Q: The target is a bromodomain-containing protein: EQTPLQEALNQLIRQLQRKDPSAFFSFPVTDLVAPGYSSIIKRPMDFSTMKDKVKKECYKSLDELMVDFKIMCENAMIYNKPDTIYHKAARKLLHSGMKILSQVCIE

The starting antibody Fv, numbered sequentially along each chain, is: VH: QVQLVQSGAEVKKPGASVKVSCKASGYIFLRYLIHWVRQAPGQGLEWMGRIFPYIAHTKYAPRLQDRVTMTRDTSTSTVYMELSSLRSEDTAVYYCARQLDGPEAYWGQGTTVTVSS VL: DVVMTQSPLSLPVTLGQPASISCKSSQSLEDEFGYNELNWFQQRPGQSPRRLIYEASKRASGVPDRFSGSGSGTDFTLKISRVEAEDVGVYYCMQDFTVPYTFGQGTRLEIK

In silico complex, binder last:
Amino acid sequence: EQTPLQEALNQLIRQLQRKDPSAFFSFPVTDLVAPGYSSIIKRPMDFSTMKDKVKKECYKSLDELMVDFKIMCENAMIYNKPDTIYHKAARKLLHSGMKILSQVCIE
Amino acid sequence: QVQLVQSGAEVKKPGASVKVSCKASGYIFLRYLIHWVRQAPGQGLEWMGRIFPYIAHTKYAPRLQDRVTMTRDTSTSTVYMELSSLRSEDTAVYYCARQLDGPEAYWGQGTTVTVSS
Amino acid sequence: DVVMTQSPLSLPVTLGQPASISCKSSQSLEDEFGYNELNWFQQRPGQSPRRLIYEASKRASGVPDRFSGSGSGTDFTLKISRVEAEDVGVYYCMQDFTVPYTFGQGTRLEIK
Repeated sequence: EQTPLQEALNQLIRQLQRKDPSAFFSFPVTDLVAPGYSSIIKRPMDFSTMKDKVKKECYKSLDELMVDFKIMCENAMIYNKPDTIYHKAARKLLHSGMKILSQVCIE
Repeated sequence: QVQLVQSGAEVKKPGASVKVSCKASGYIFLRYLIHWVRQAPGQGLEWMGRIFPYIAHTKYAPRLQDRVTMTRDTSTSTVYMELSSLRSEDTAVYYCARQLDGPEAYWGQGTTVTVSS
Repeated sequence: DVVMTQSPLSLPVTLGQPASISCKSSQSLEDEFGYNELNWFQQRPGQSPRRLIYEASKRASGVPDRFSGSGSGTDFTLKISRVEAEDVGVYYCMQDFTVPYTFGQGTRLEIK
């Protein structure tokens, strides 16, 4: 059983995830995959964590989800050099996702 | 140095399957996509698909989707491409490649698969 | 699928002279940031392909500066300012704008 907000947030996450076709942002980044990650990134975020936060009703608004989405993309651009596949994927995801989010928030 | 070393040539009969390996070294295996590209004799290049080794997420070319499977073994840093229901037109050199869309692309040496009666 | 069309398919060139290869896509390869997702690969006889150009105009590491890429949208060009004997091979453009990634038919460069 989901609240109306939970339904809206889950649908939004599905839309955002379609903009990550390689699934780079589906699960938490670990230091095993990305050396030194936890030393550089203090607020890690990924789609699975966002889904869990929706389930636990941690978000009071779409704006709060938008903040986490931005943090997720920005983390990848901080950690990864600009000419890497992860940085490029994050840049595109951020752009496409903020476009989706701006349409929803304007309603 | 980044290296991708592929398994040896295969001769198969129509209807069989082939599984080609691609062993990666010189970089963090889980962090980069591995693509598979094939080249039929005297023909150009055809993208078959890619795998993200970290979570084994795959994306396949629609033409091959029903017959191709890509997997990986994290303990050996190896990616596998399996093509089933082989036909004569599957005769080709099969390449693995890291990061086709970045500044540095690394290709395996190629694996010749011959499908004949 | 995005269709990539190369011309010419065969390109005989005199040593030391320039060469130019055209690649056209059936749809724009320009992303929302103005970058063009077009790559050029070289395949020497008997070898695996290697990257020459990414993002339409950026040379990959270790590629001589006699190779240059240009173009945007649907029209792209690879130029070799002065052809050397080692440049013999087949050249492919490839789009990585959308899945499935697709290649041109290839251009065979030969020394005449």

A: The structures and binding effects here all come from computation, not measurement.

Q: Would a mutant with tryptophan in place of light-chain Tyr101 beat the starting design?

A: Most likely, yes, and it becomes the incumbent. Neither side chain touches the target steadily, so the benefit is probably indirect. Elsewhere, heavy-chain Asp101 gains contact with target Thr84 and a hydrogen bond to the backbone of target Ile85.

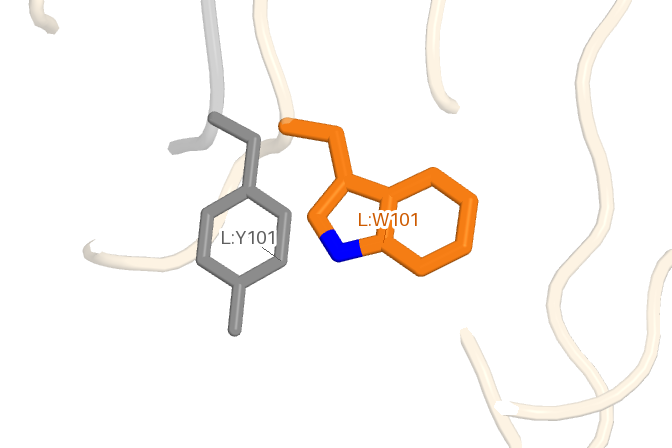
Tryptophan (orange) in place of light-chain Tyr101 (gray), with no target residue, otherwise blue, near enough to draw. These views use one predicted model apiece and draw its polar contacts as dashes; the discussion ignores those that don't recur across predictions.

Q: With glutamate in place of heavy-chain Pro103, how does binding compare with the incumbent's?

A: It is predicted to be far worse. Proline grazes target Asp83, whereas glutamate finds no steady partner, and light-chain Tyr54 and Lys58 lose their hydrogen bond and salt bridge to that aspartate. Charge repulsion or a looser loop could be responsible.

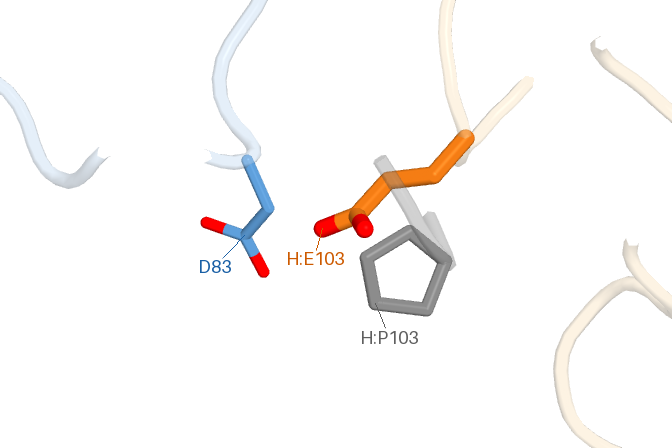
Glutamate in place of heavy-chain Pro103, with target Asp83.

Q: How do you rate histidine in place of heavy-chain Tyr32?

A: Very harmful, most likely. Tyrosine rests against target Tyr86, a contact the smaller, more polar histidine fails to keep. The same two light-chain bonds to target Asp83 vanish, suggesting that the disturbance spreads.

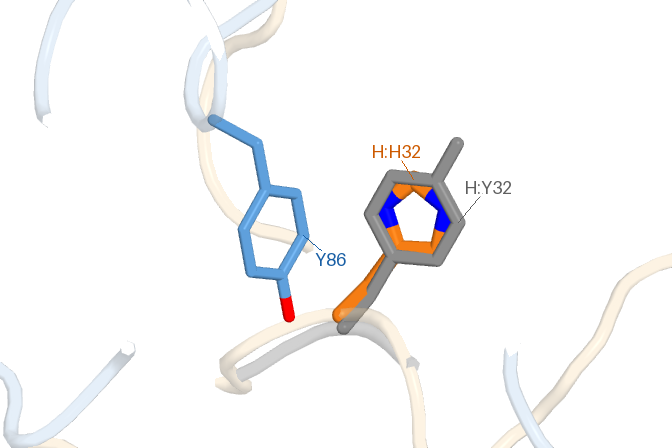
Histidine in place of heavy-chain Tyr32, with target Tyr86.

Q: Should I expect a boost from phenylalanine in place of heavy-chain Tyr32 together with glutamate in place of light-chain Tyr35?

A: Yes, a boost is likely, and both are carried forward. Phenylalanine only brushes target Ile85 and Tyr86, loosening tyrosine's contact with the latter. Glutamate turns simple packing against target Arg91 into a salt bridge. That pairing plausibly helps, but neither substitution can be credited alone.

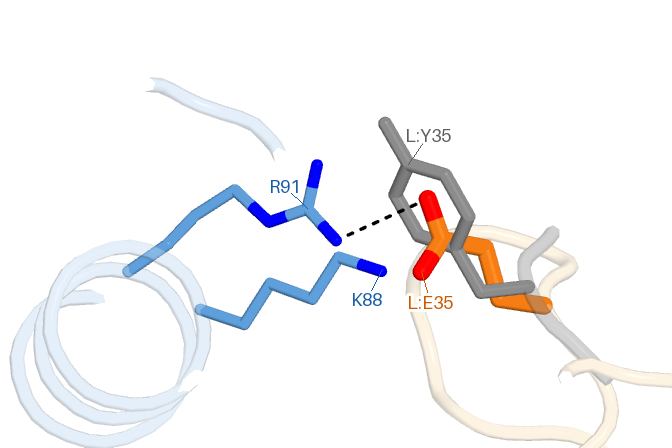
Glutamate in place of light-chain Tyr35, with target Lys88 and Arg91.

Q: Tell me whether tyrosine in place of heavy-chain Leu100 gains or loses affinity.

A: Neither; predicted affinity is about unchanged, so leucine stays. Both side chains merely skim target Ile85, and the larger ring adds no partner. Heavy-chain Asp101 stops packing against that isoleucine, at no evident cost.

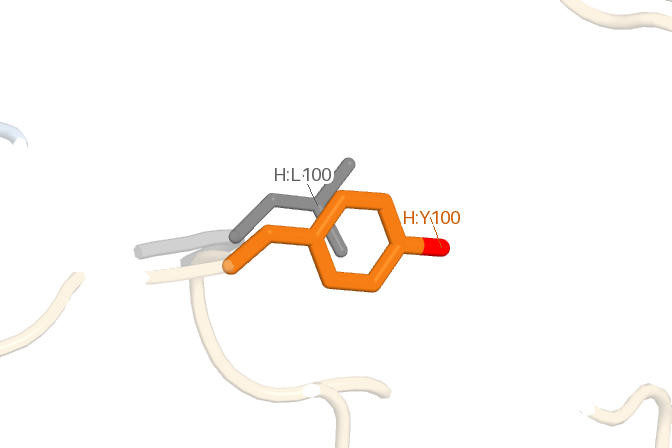
Tyrosine in place of heavy-chain Leu100, with no target residue near enough to draw.

Q: If built, would the mutant with phenylalanine in place of light-chain Asp31 beat the incumbent?

A: Probably not; it would fall far short. Phenylalanine still lies against target Lys92 but cannot form aspartate's salt bridge, and light-chain Phe33 loses contact with target Lys92 and His95. New polar bonds from neighbouring light-chain glutamates apparently cannot compensate.

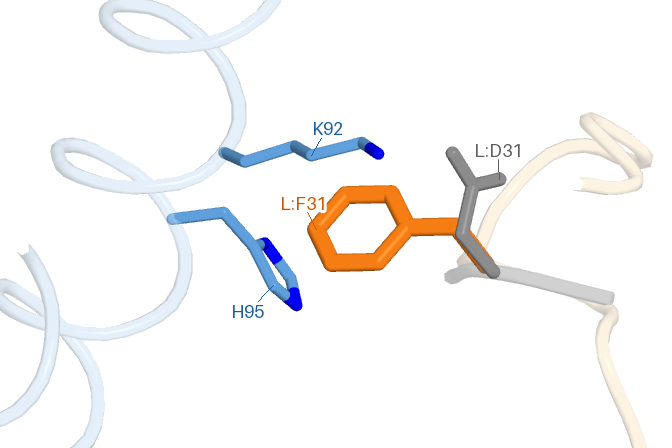
Phenylalanine in place of light-chain Asp31, with target Lys92 and His95.

Q: How does the antibody compare with proline in place of heavy-chain Leu33?

A: It is predicted to bind better and becomes the incumbent. Proline keeps leucine's contact with target Phe24, while heavy-chain Phe32 settles against target Ile85 and Tyr86, and heavy-chain Arg50 meets target Ser22. Proline's restricted backbone may hold CDR-H1 in a shape that seats the neighbouring ring.

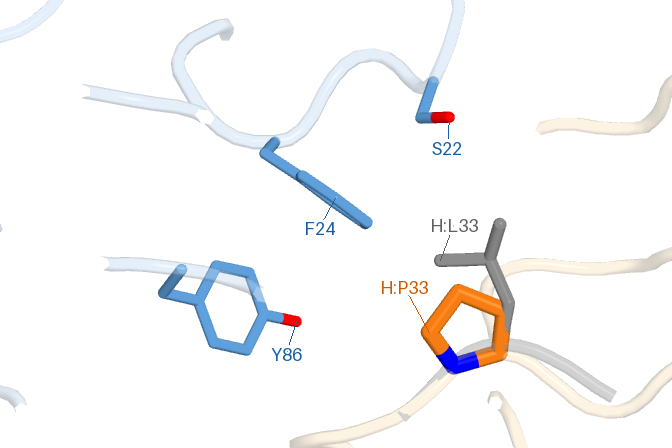
Proline in place of heavy-chain Leu33, with target Ser22, Phe24 and Tyr86.

Q: Rate serine in place of heavy-chain Phe32.

A: Harmful, most likely. Phenylalanine covers target Ile85 and Tyr86, while serine scarcely reaches the tyrosine, and heavy-chain Asp101 slips off target Thr84. Taken with the histidine mutant, this suggests that the patch prefers a large, mostly nonpolar ring.

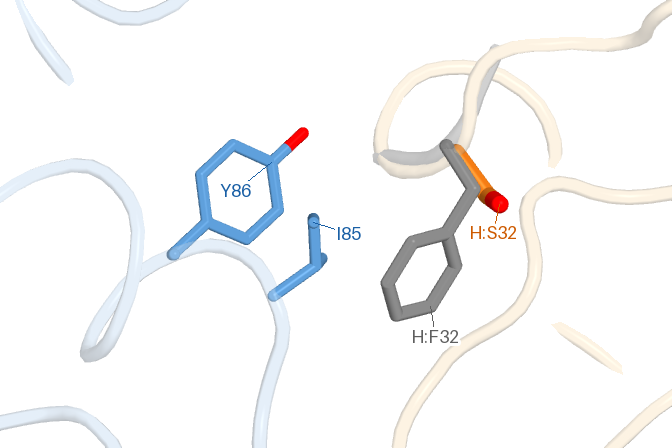
Serine in place of heavy-chain Phe32, with target Ile85 and Tyr86.

Q: Should lysine in place of heavy-chain Arg50 boost binding?

A: No, expect no real change, and arginine stays. It touches target Ser22 and hydrogen-bonds to the backbone of target Pro21. Lysine bonds to the serine instead, which heavy-chain His57 now also touches, so the exchange looks even.

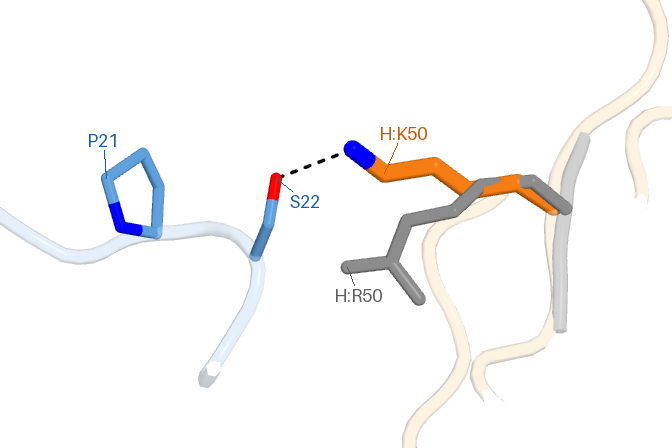
Lysine in place of heavy-chain Arg50, with target Pro21 and Ser22.

Q: Does threonine in place of heavy-chain Ile28 gain or lose affinity?

A: Neither, by prediction, so the incumbent stands. Isoleucine spans target Val33 and Pro35, and threonine keeps only the valine. Heavy-chain Arg31 and Arg50 each drop a contact too, so these interactions seem to have some slack.

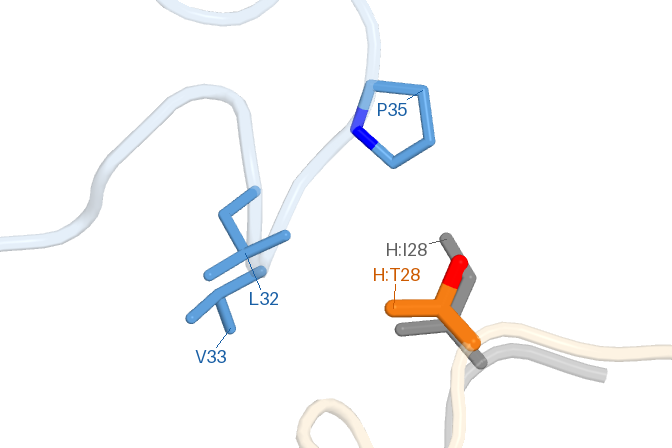
Threonine in place of heavy-chain Ile28, with target Leu32, Val33 and Pro35.

Q: Would a mutant with serine in place of heavy-chain Arg50 beat the incumbent?

A: Probably not; they would be even, and arginine remains. Serine gives up the contacts with target Pro21 and Ser22, but heavy-chain His57 takes over both, and heavy-chain Lys59 hydrogen-bonds to target Ser22. The neighbours appear to cover the loss.

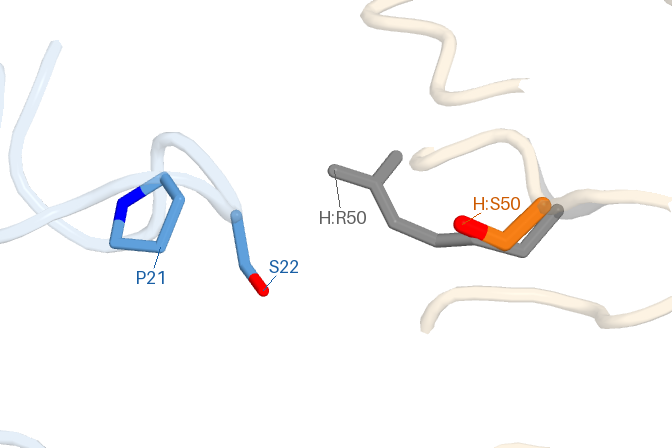
Serine in place of heavy-chain Arg50, with target Pro21 and Ser22.

Q: How does binding compare with glutamate in place of heavy-chain Arg31 and arginine in place of light-chain Phe33?

A: It is predicted to be far worse, though the mutant cannot be placed reliably on the target, leaving its contacts unknown. In the incumbent, heavy-chain Arg31 engages target Val33, Asn80 and Tyr86, while light-chain Phe33 lies across target Arg91, Lys92 and His95. That basic patch might repel an arginine, but either substitution could be at fault.

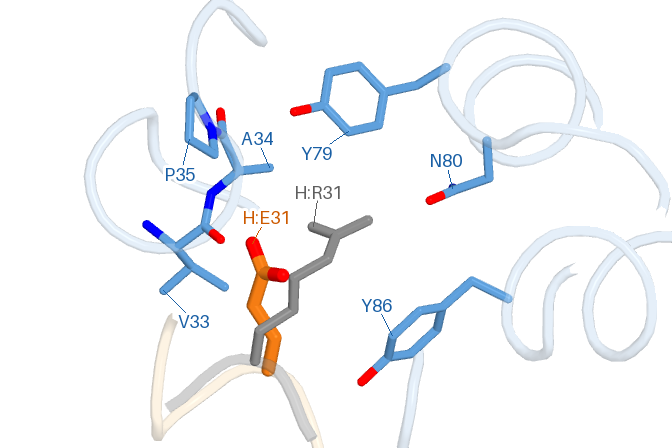
Glutamate in place of heavy-chain Arg31, laid onto the incumbent's pose, with target residues including Val33, Asn80 and Tyr86.

Q: What is your rating of arginine in place of heavy-chain Gly102?

A: Very harmful, most likely. Glycine makes a backbone-to-backbone hydrogen bond with target Asp83. Arginine presses against target Asp83, Thr84, Ile85 and Lys88, bringing positive charge beside the lysine, while heavy-chain Asp101 loses its packing with the isoleucine. Repulsion and crowding probably outweigh the added contact.

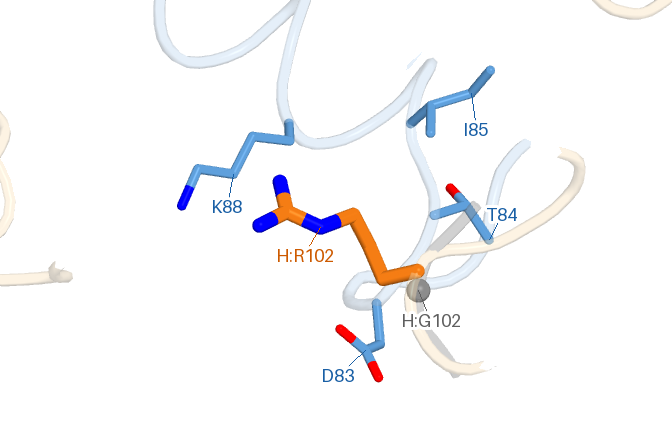
Arginine in place of heavy-chain Gly102, with target Asp83, Thr84, Ile85 and Lys88.

Q: Should I expect isoleucine in place of heavy-chain Phe52 to improve binding?

A: No, expect a decline. The ring sits against target Ala23 and Phe24, whereas isoleucine only grazes target Ser22 and Ala23. Heavy-chain Ile28 and Arg31 also lose target Val33. Hydrophobicity seems insufficient here without the ring's reach.

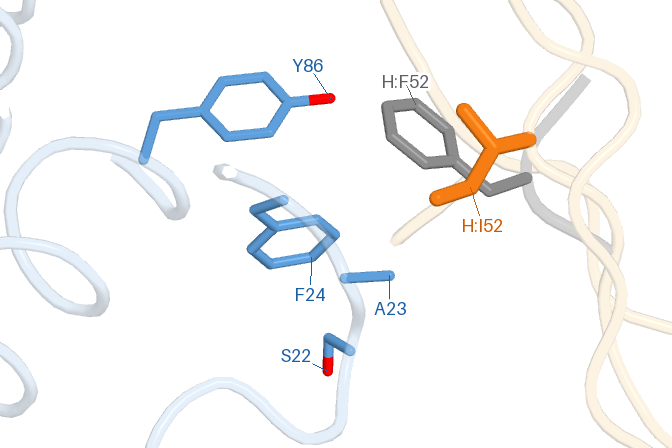
Isoleucine in place of heavy-chain Phe52, with target Ser22, Ala23, Phe24 and Tyr86.

Q: Is affinity gained or lost with lysine in place of heavy-chain Pro103 plus tyrosine in place of light-chain Phe33?

A: A large loss is predicted. Lysine, like proline, hardly reaches target Asp83. Tyrosine keeps target Arg91 and His95 and hydrogen-bonds to the arginine's backbone, but loses target Lys92. Heavy-chain Phe32 also lifts off target Ile85 and Tyr86. Both mutants lacking this proline fare badly, although the blame here cannot be divided.

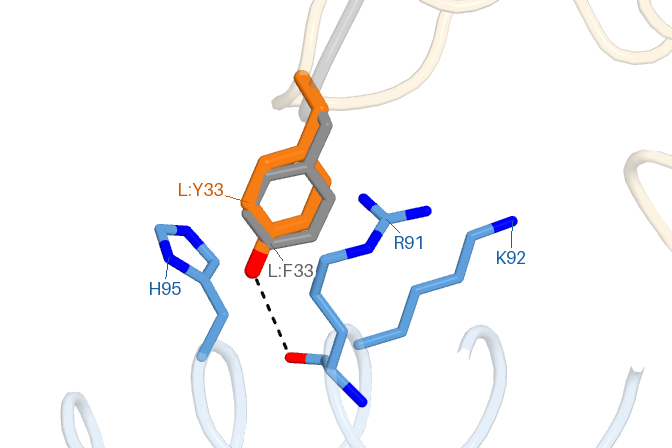
Tyrosine in place of light-chain Phe33, with target Arg91, Lys92 and His95.

Q: Would glutamate in place of light-chain Phe33 outdo the incumbent?

A: Probably not; it would fall short. Glutamate forms a salt bridge with target Arg91 and a hydrogen bond with target His95, but surrenders the ring's packing against target Lys92 and His95. Broad coverage seems worth more here than complementary charge.

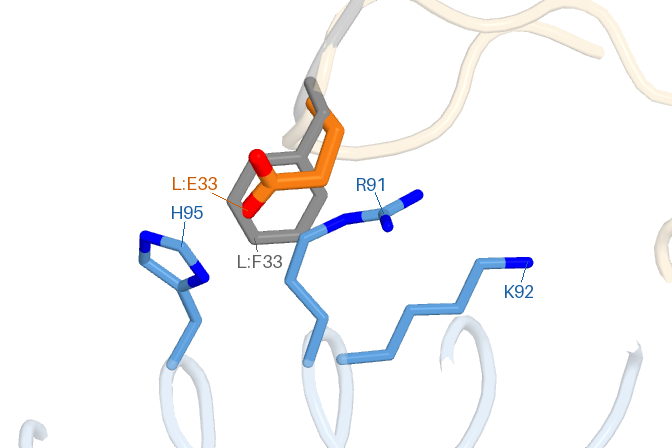
Glutamate in place of light-chain Phe33, with target Arg91, Lys92 and His95.

Q: Tell me whether affinity rises or falls with tryptophan in place of light-chain Glu37.

A: Neither; modelled affinity is about level, and glutamate stays. Target Lys92 loses its salt bridges to light-chain Glu37 and Asp31. In apparent compensation, tryptophan leans on target Ile85 and Lys88, and light-chain Glu35 pairs with that lysine.

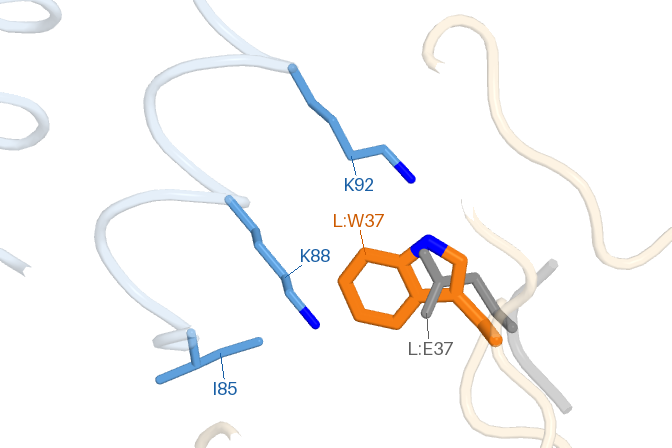
Tryptophan in place of light-chain Glu37, with target Ile85, Lys88 and Lys92.

Q: Which design is best overall?

A: The one carrying heavy-chain Phe32 and Pro33 with light-chain Glu35 and Trp101. Its interface is modelled confidently, and it is predicted to bind far better than the starting design: VH: QVQLVQSGAEVKKPGASVKVSCKASGYIFLRFPIHWVRQAPGQGLEWMGRIFPYIAHTKYAPRLQDRVTMTRDTSTSTVYMELSSLRSEDTAVYYCARQLDGPEAYWGQGTTVTVSS VL: DVVMTQSPLSLPVTLGQPASISCKSSQSLEDEFGENELNWFQQRPGQSPRRLIYEASKRASGVPDRFSGSGSGTDFTLKISRVEAEDVGVYYCMQDFTVPWTFGQGTRLEIK

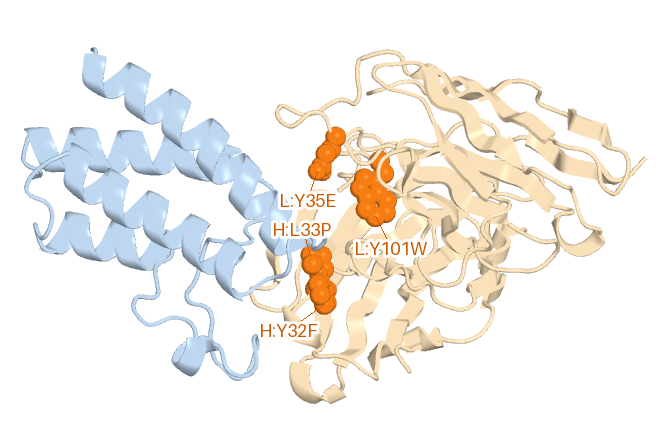
The final complex, with the target pale blue, the antibody pale orange and side chains that differ from the start as orange spheres.

Q: What does this target want from a binder?

A: The predictions favor aromatic rings at heavy-chain 32, against target Ile85 and Tyr86; at heavy-chain 52, against target Ala23 and Phe24; and at light-chain 33, across target Arg91, Lys92 and His95. Around that last ring they favor acids, with light-chain Asp31 and probably Glu35 pairing with the target's basic helix.

They also favor heavy-chain Pro33, Gly102 and Pro103 and light-chain Trp101, perhaps for shaping the loops. Heavy-chain 28, 50 and 100 and light-chain 37 tolerate the substitutions tried.

They disfavor trading those rings for smaller or charged side chains, putting phenylalanine at light-chain 31, and adding charged bulk at heavy-chain 102 or 103, even when new contacts appear.